We start with a helical minibinder of 73 residues, which lays its first and third helices against a helical surface of its target, 4-oxalocrotonate tautomerase from Actinomycetes.

The target sequence is: MPMWQIFAPEGAYDAADKRAFSNAITDVYADLAGLPRFYVVVVFEERPPGTIWVGGEPADNFVRVVIDHIARQLDTPELRDLTMEMMEATLEPFAKDRGFDWEIHIDETPLDLWRTQGLVPPPPESDEEKRWARDNAASPWQGEDADQLA

The starting design is: VMTLKDILQKMVNGELSVSDLENILAIAQRNARERPDADEYVVISKAGDVFEMSKENLELLIIVLEKRLARMR

Computed backbone of the complex, before any changes:
Amino acid sequence: MPMWQIFAPEGAYDAADKRAFSNAITDVYADLAGLPRFYVVVVFEERPPGTIWVGGEPADNFVRVVIDHIARQLDTPELRDLTMEMMEATLEPFAKDRGFDWEIHIDETPLDLWRTQGLVPPPPESDEEKRWARDNAASPWQGEDADQLA
Amino acid sequence: VMTLKDILQKMVNGELSVSDLENILAIAQRNARERPDADEYVVISKAGDVFEMSKENLELLIIVLEKRLARMR
Repeated sequence: MPMWQIFAPEGAYDAADKRAFSNAITDVYADLAGLPRFYVVVVFEERPPGTIWVGGEPADNFVRVVIDHIARQLDTPELRDLTMEMMEATLEPFAKDRGFDWEIHIDETPLDLWRTQGLVPPPPESDEEKRWARDNAASPWQGEDADQLA
Repeated sequence: VMTLKDILQKMVNGELSVSDLENILAIAQRNARERPDADEYVVISKAGDVFEMSKENLELLIIVLEKRLARMR
């Protein structure tokens, strides 16, 4: 489940911007990784002047993007490079092209440290994940307690 | 017919040379320049591979390839 926290100055993004940016992010994961759209969570963290600091100085023209990828680990340097290129490309219309300075990084979280709607999420690329993608909703599946039944 | 995902997978697998990436980028840029308002784009590589994609995916592809090629030299 991708979790995006977007720390930005107050007023950086109006409602239309937030819709466009959130959908651009969601479309990348849905189209390229086959994720259910509801897996993608985007939170805009708008900050008053003087509350973002970089290098010990106030940075009122700075966008900081923190991404946590749950369950889908980036296993090779080549996949990591491409993923960062794709995330930067997604970000550019909303940061670089608007004259903001920016920085982005991805954290990774193991699958077994994640729950949604009280359910254990299905394995990546499984038939159950594809069903959740088609339904755009979580629902019970046969293997959700498999580790408990070992 | 292939998609943006297929181009990206080939990049991850090391299946595209610098020359291949330059060719794909040139065709993508030409499509964006010559047909700025099209709903869908067809990118045909020098090797004859056919890729179909939306305007949004074409724009992403261009940025990704520019970043990648700037680092490969």

Every structure and every shift in binding here is a prediction, not a measurement. On the binder's first helix, L4, K5, L8, M11 and V12 cover a greasy patch made of target L32, L79, L82 and M86. On its third helix, L60, I63 and V64 settle around target M86 and A89, while binder K67, R68 and R71 pair with the target's glutamates. Each round is compared with the current lead, the best design so far.

We begin with I63Y, on the third helix, which is expected to reduce affinity. The isoleucine rests on target A89, and with tyrosine the binder cannot be placed reliably. The ring may be awkward to fit here, but that is only an inference.

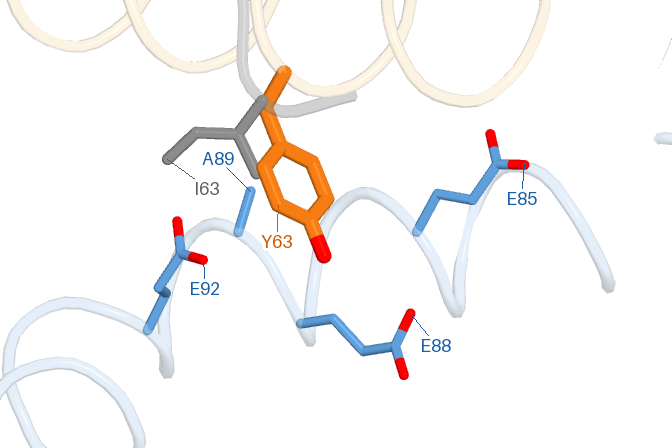
I63Y beside target E85, E88, A89 and E92, with the old side chain in gray, the new one in orange and the target's residues in blue. These views use one predicted model apiece and draw its polar contacts as dashes; some don't hold up in repeat predictions, and the text doesn't count them.

Farther along that helix, R68K is also expected to reduce affinity. The arginine forms salt bridges with target E78 and E85, while the lysine variant has no dependable pose. Lysine keeps the charge, so arginine's reach and broad, hydrogen-bonding tip may matter too.

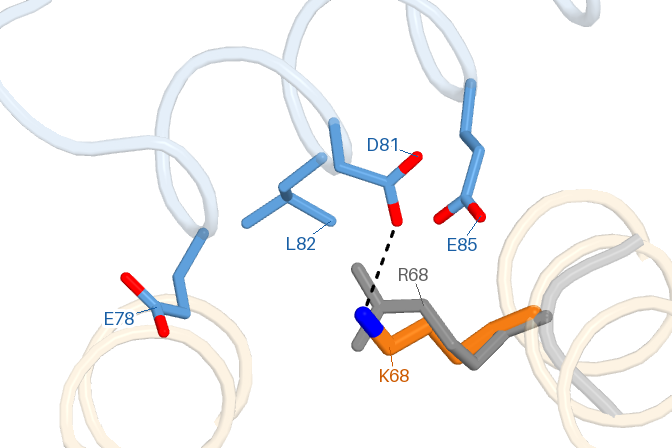
R68K with target E78, D81, L82 and E85.

On the first helix we try K5M, and predicted affinity falls sharply. The lysine lies against target L32, seemingly a good neighbour for methionine, yet the variant's placement is uncertain. The contacts do not explain this loss.

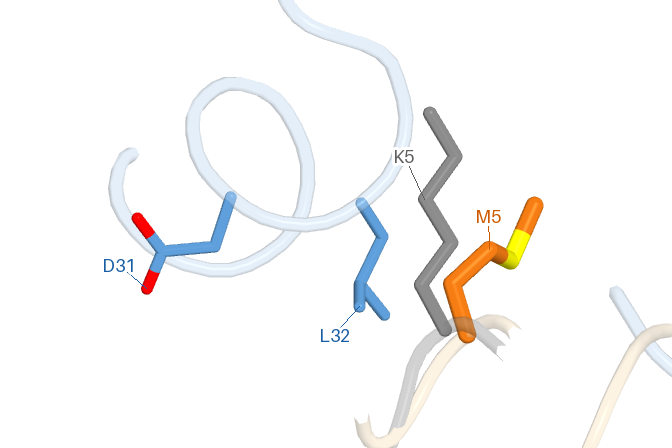
K5M laid onto the earlier design's pose, near target D31 and L32.

The next round, I63R, is expected to enhance affinity greatly. Arginine keeps the isoleucine's contact with target A89, extends to P93 and forms salt bridges with E92 and D97. Its hydrocarbon stem probably stands in for the isoleucine while its charged tip reaches acids that a short, nonpolar side chain cannot use. This variant becomes the current lead.

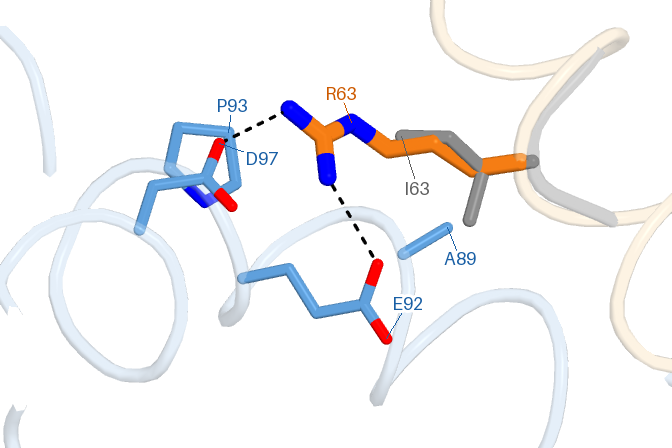
I63R among target A89, E92, P93 and D97.

With E56K, earlier on the third helix, expected affinity is essentially unchanged. The glutamate has no lasting contact with the target, whereas lysine pairs with target D27 and D31. Exposed salt bridges can gain little over interactions with water, which may be the case here. We keep E56.

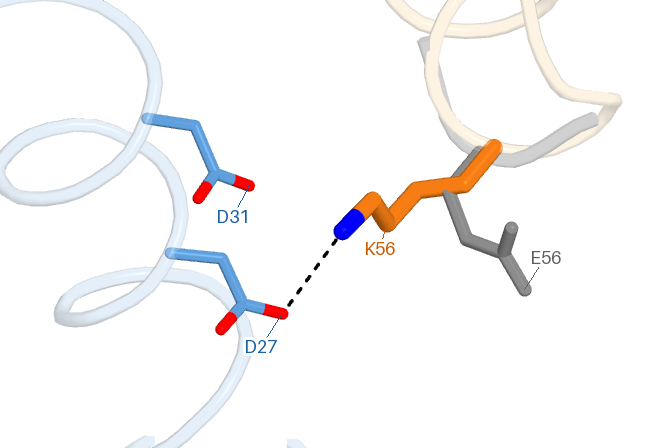
E56K opposite target D27 and D31.

Now R63V, which is expected to reduce affinity substantially. Valine still touches target A89 but gives up P93 and the salt bridges to E92 and D97. That supports the idea that the arginine's value lies in what it reaches beyond the alanine.

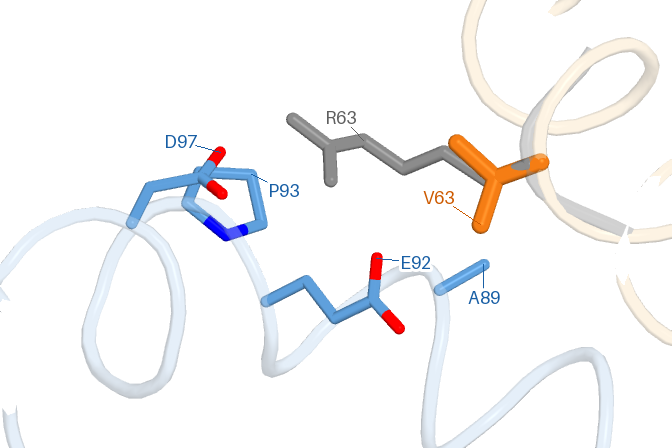
R63V with target A89, E92, P93 and D97.

The pair M11Y/R63V likewise brings a steep drop in predicted affinity. In the current lead, binder M11 leans on target L82 and binder R63 holds its acidic partners, but the variant yields no trustworthy arrangement. Since R63V is already very costly alone, we cannot tell what the tyrosine contributes.

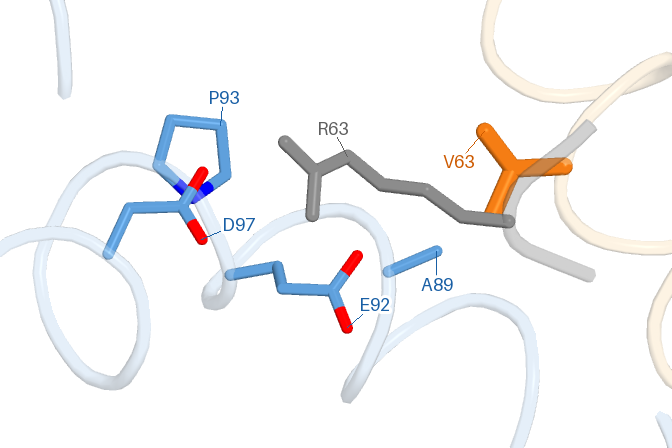
The R63V change of M11Y/R63V, with target A89, E92, P93 and D97.

Back on the first helix, K5S is expected to leave affinity about where it is. Serine only grazes target L32, so the lysine's contact there seems dispensable. The earlier methionine result is therefore unlikely to come simply from losing the lysine. The current lead retains K5.

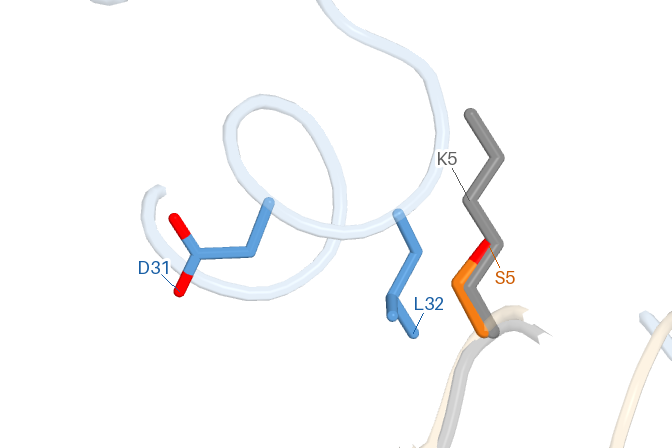
K5S near target D31 and L32.

For V64L, the expectation is reduced affinity. The valine sits against target E85 and M86. Leucine keeps both and adds target L82, but binder K67 stops packing against E85. Perhaps the larger side chain crowds its neighbour, so that the added contact comes at a net cost.

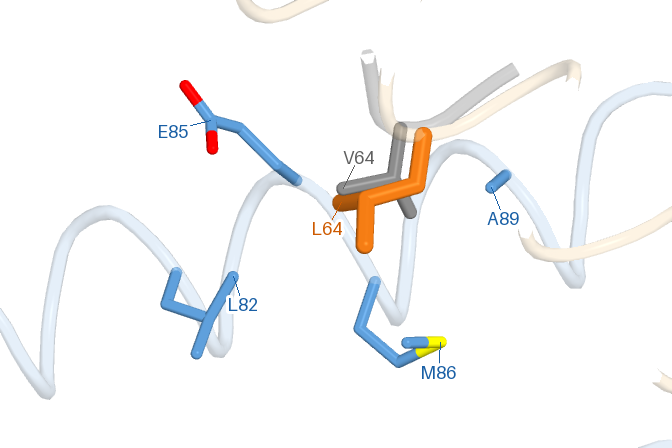
V64L against target L82, E85, M86 and A89.

V12Q, on the first helix, is expected to lower affinity as well. Valine touches both L79 and L82 of the target, and glutamine holds on to L79 alone. A polar amide is probably a poorer cover for these leucines than a compact hydrocarbon.

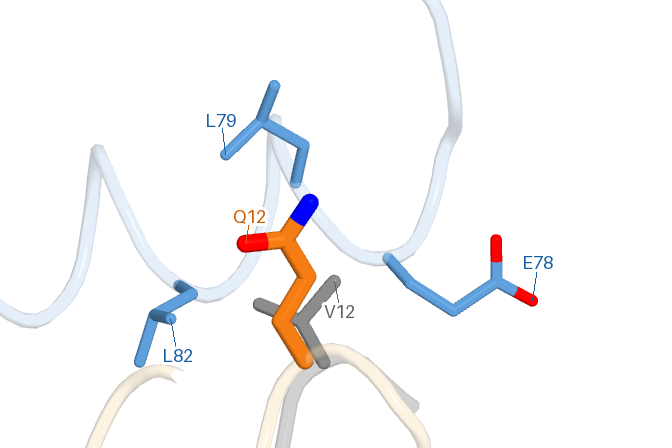
V12Q beside target E78, L79 and L82.

Then comes R68N, with a large predicted reduction in affinity. In the current lead, the arginine lies along target E85 and forms a salt bridge with it. With asparagine, how the binder sits is unclear. As with lysine, the long reach and broad tip are gone, and losing the charge too plausibly adds to the cost.

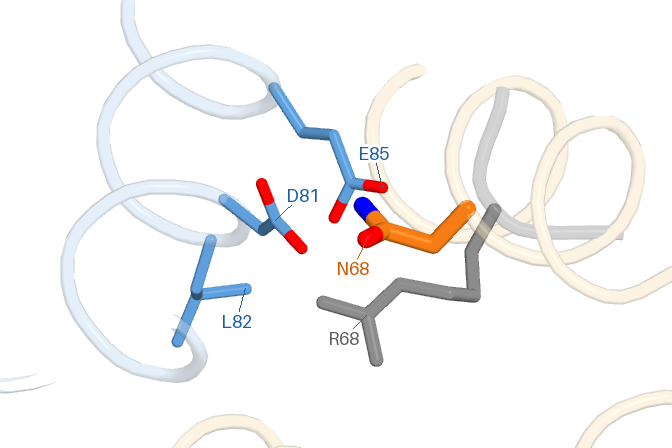
R68N laid onto the earlier design's pose, with target D81, L82 and E85.

Together, L60F/R68P are expected to reduce affinity severely. Binder L60 normally nestles against target M86 and A89 while binder R68 engages E85, and no convincing pose emerges once they are replaced. Proline removes the charge and tends to break helices, and phenylalanine may be too bulky, but this round cannot separate their effects.

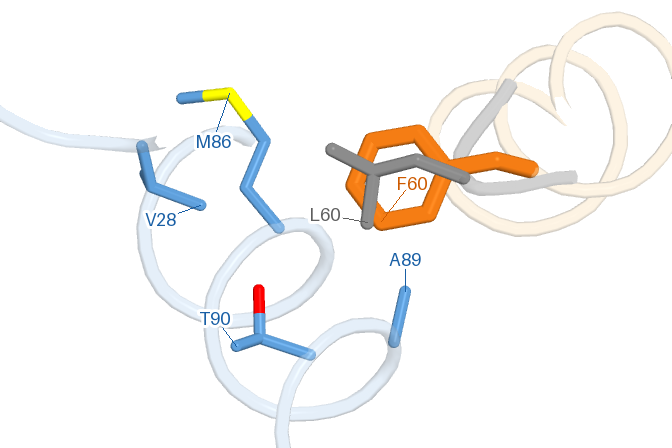
The L60F change of L60F/R68P, with target V28, M86, A89 and T90.

On the first helix, M11V/V12Y lowers expected affinity. The shorter V11 scarcely reaches target L82, where methionine made good contact. Binder Y12 keeps target L79, meets E78 and hydrogen-bonds to T76, but it lets go of L82. Uncovering that leucine may outweigh the new contacts, though neither change can be blamed alone.

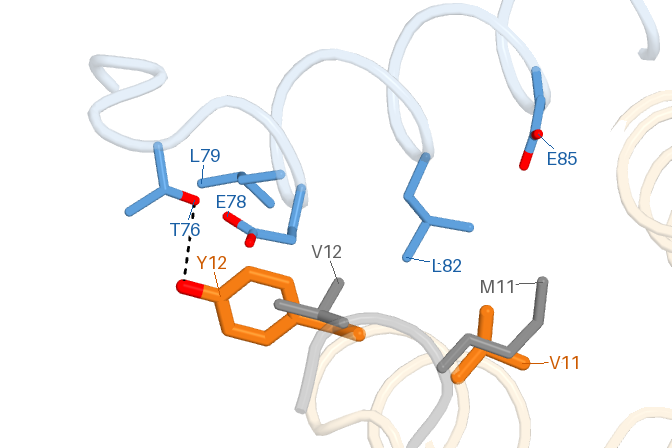
M11V/V12Y with target T76, E78, L79, L82 and E85.

Next is L8I, and it too is expected to reduce affinity. Leucine spans target L32, L82 and M86, while isoleucine retains only L82 and M86. These side chains have the same size and differ in where they branch, which suggests that shape matters here as well as greasiness.

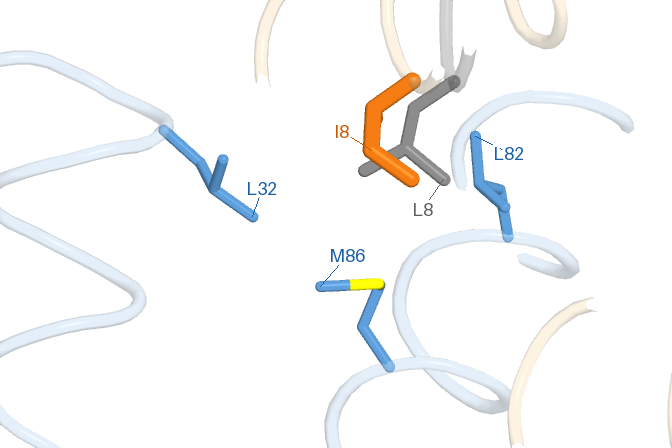
L8I among target L32, L82 and M86.

On the third helix, K67I is expected to enhance affinity. In the current lead, the lysine runs along target E85 and E88 and pairs with E92. Isoleucine keeps E85 and E88 and adds A89, although the salt bridge to E92 goes, as does the one between binder R71 and target E85. With binder R63 already engaging E92, nonpolar packing may be worth more here than another charge. We carry K67I forward alongside I63R.

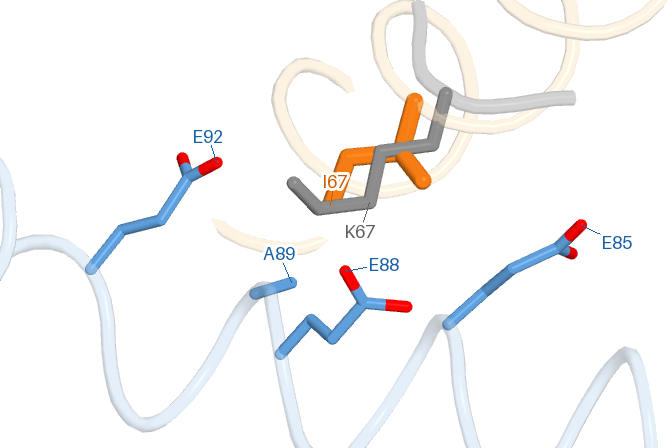
K67I against target E85, E88, A89 and E92.

With V1G/I27Q, predicted affinity rises again. Binder position 1 is in the loop at the start of the chain, and position 27 is on the second helix. Neither has a steady contact with the target before or after, so their contacts offer no explanation, and we cannot credit either change separately. Both join the current lead.

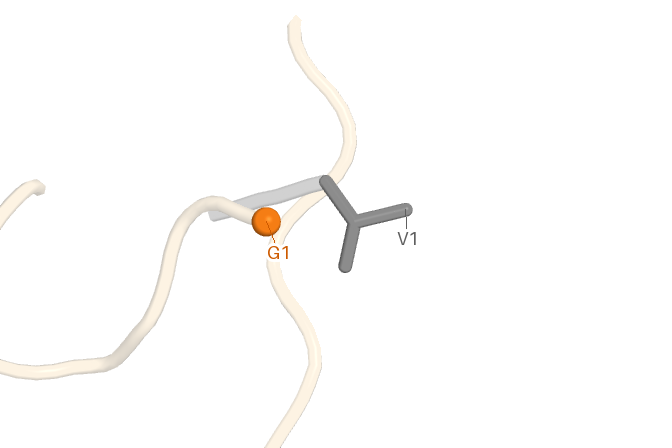
The V1G change of V1G/I27Q, with no target residue close enough to be drawn.

That makes V1G/I27Q/I63R/K67I the best design of the series. It is expected to have much higher affinity than the starting design, and its interface is predicted with confidence.

Its sequence is: GMTLKDILQKMVNGELSVSDLENILAQAQRNARERPDADEYVVISKAGDVFEMSKENLELLIRVLEIRLARMR

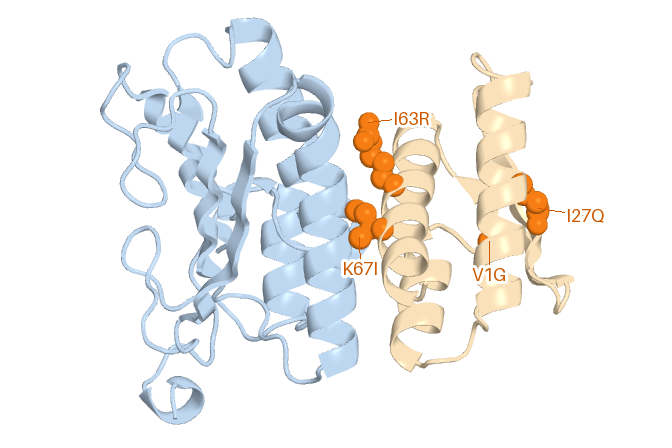
The whole final complex, with the target in pale blue, the binder in pale orange and the side chains that differ from the start as orange spheres.

So what does this target want from a binder? The predictions favor closely fitted nonpolar side chains over target L32, L79, L82, M86 and A89. On the binder, that means leucine at 8, methionine at 11 and valines at 12 and 64, supported by L4 and L60, with isoleucine preferred to lysine at 67. At the acidic rim they favor arginine, with binder R63 reaching target E92 and D97 and binder R68 holding target E85. Binder R71, never varied, ends up paired with target E88.

The predictions argue against replacing the binder's R63 or R68, enlarging V64, moving the branch of L8, putting methionine at 5 or uncovering target L82. Serine at binder position 5 and lysine at 56 are tolerated but bring no expected gain. Above all, they favor a snug hydrophobic centre bordered by long, positively charged side chains that both lie against the target and reach its acids.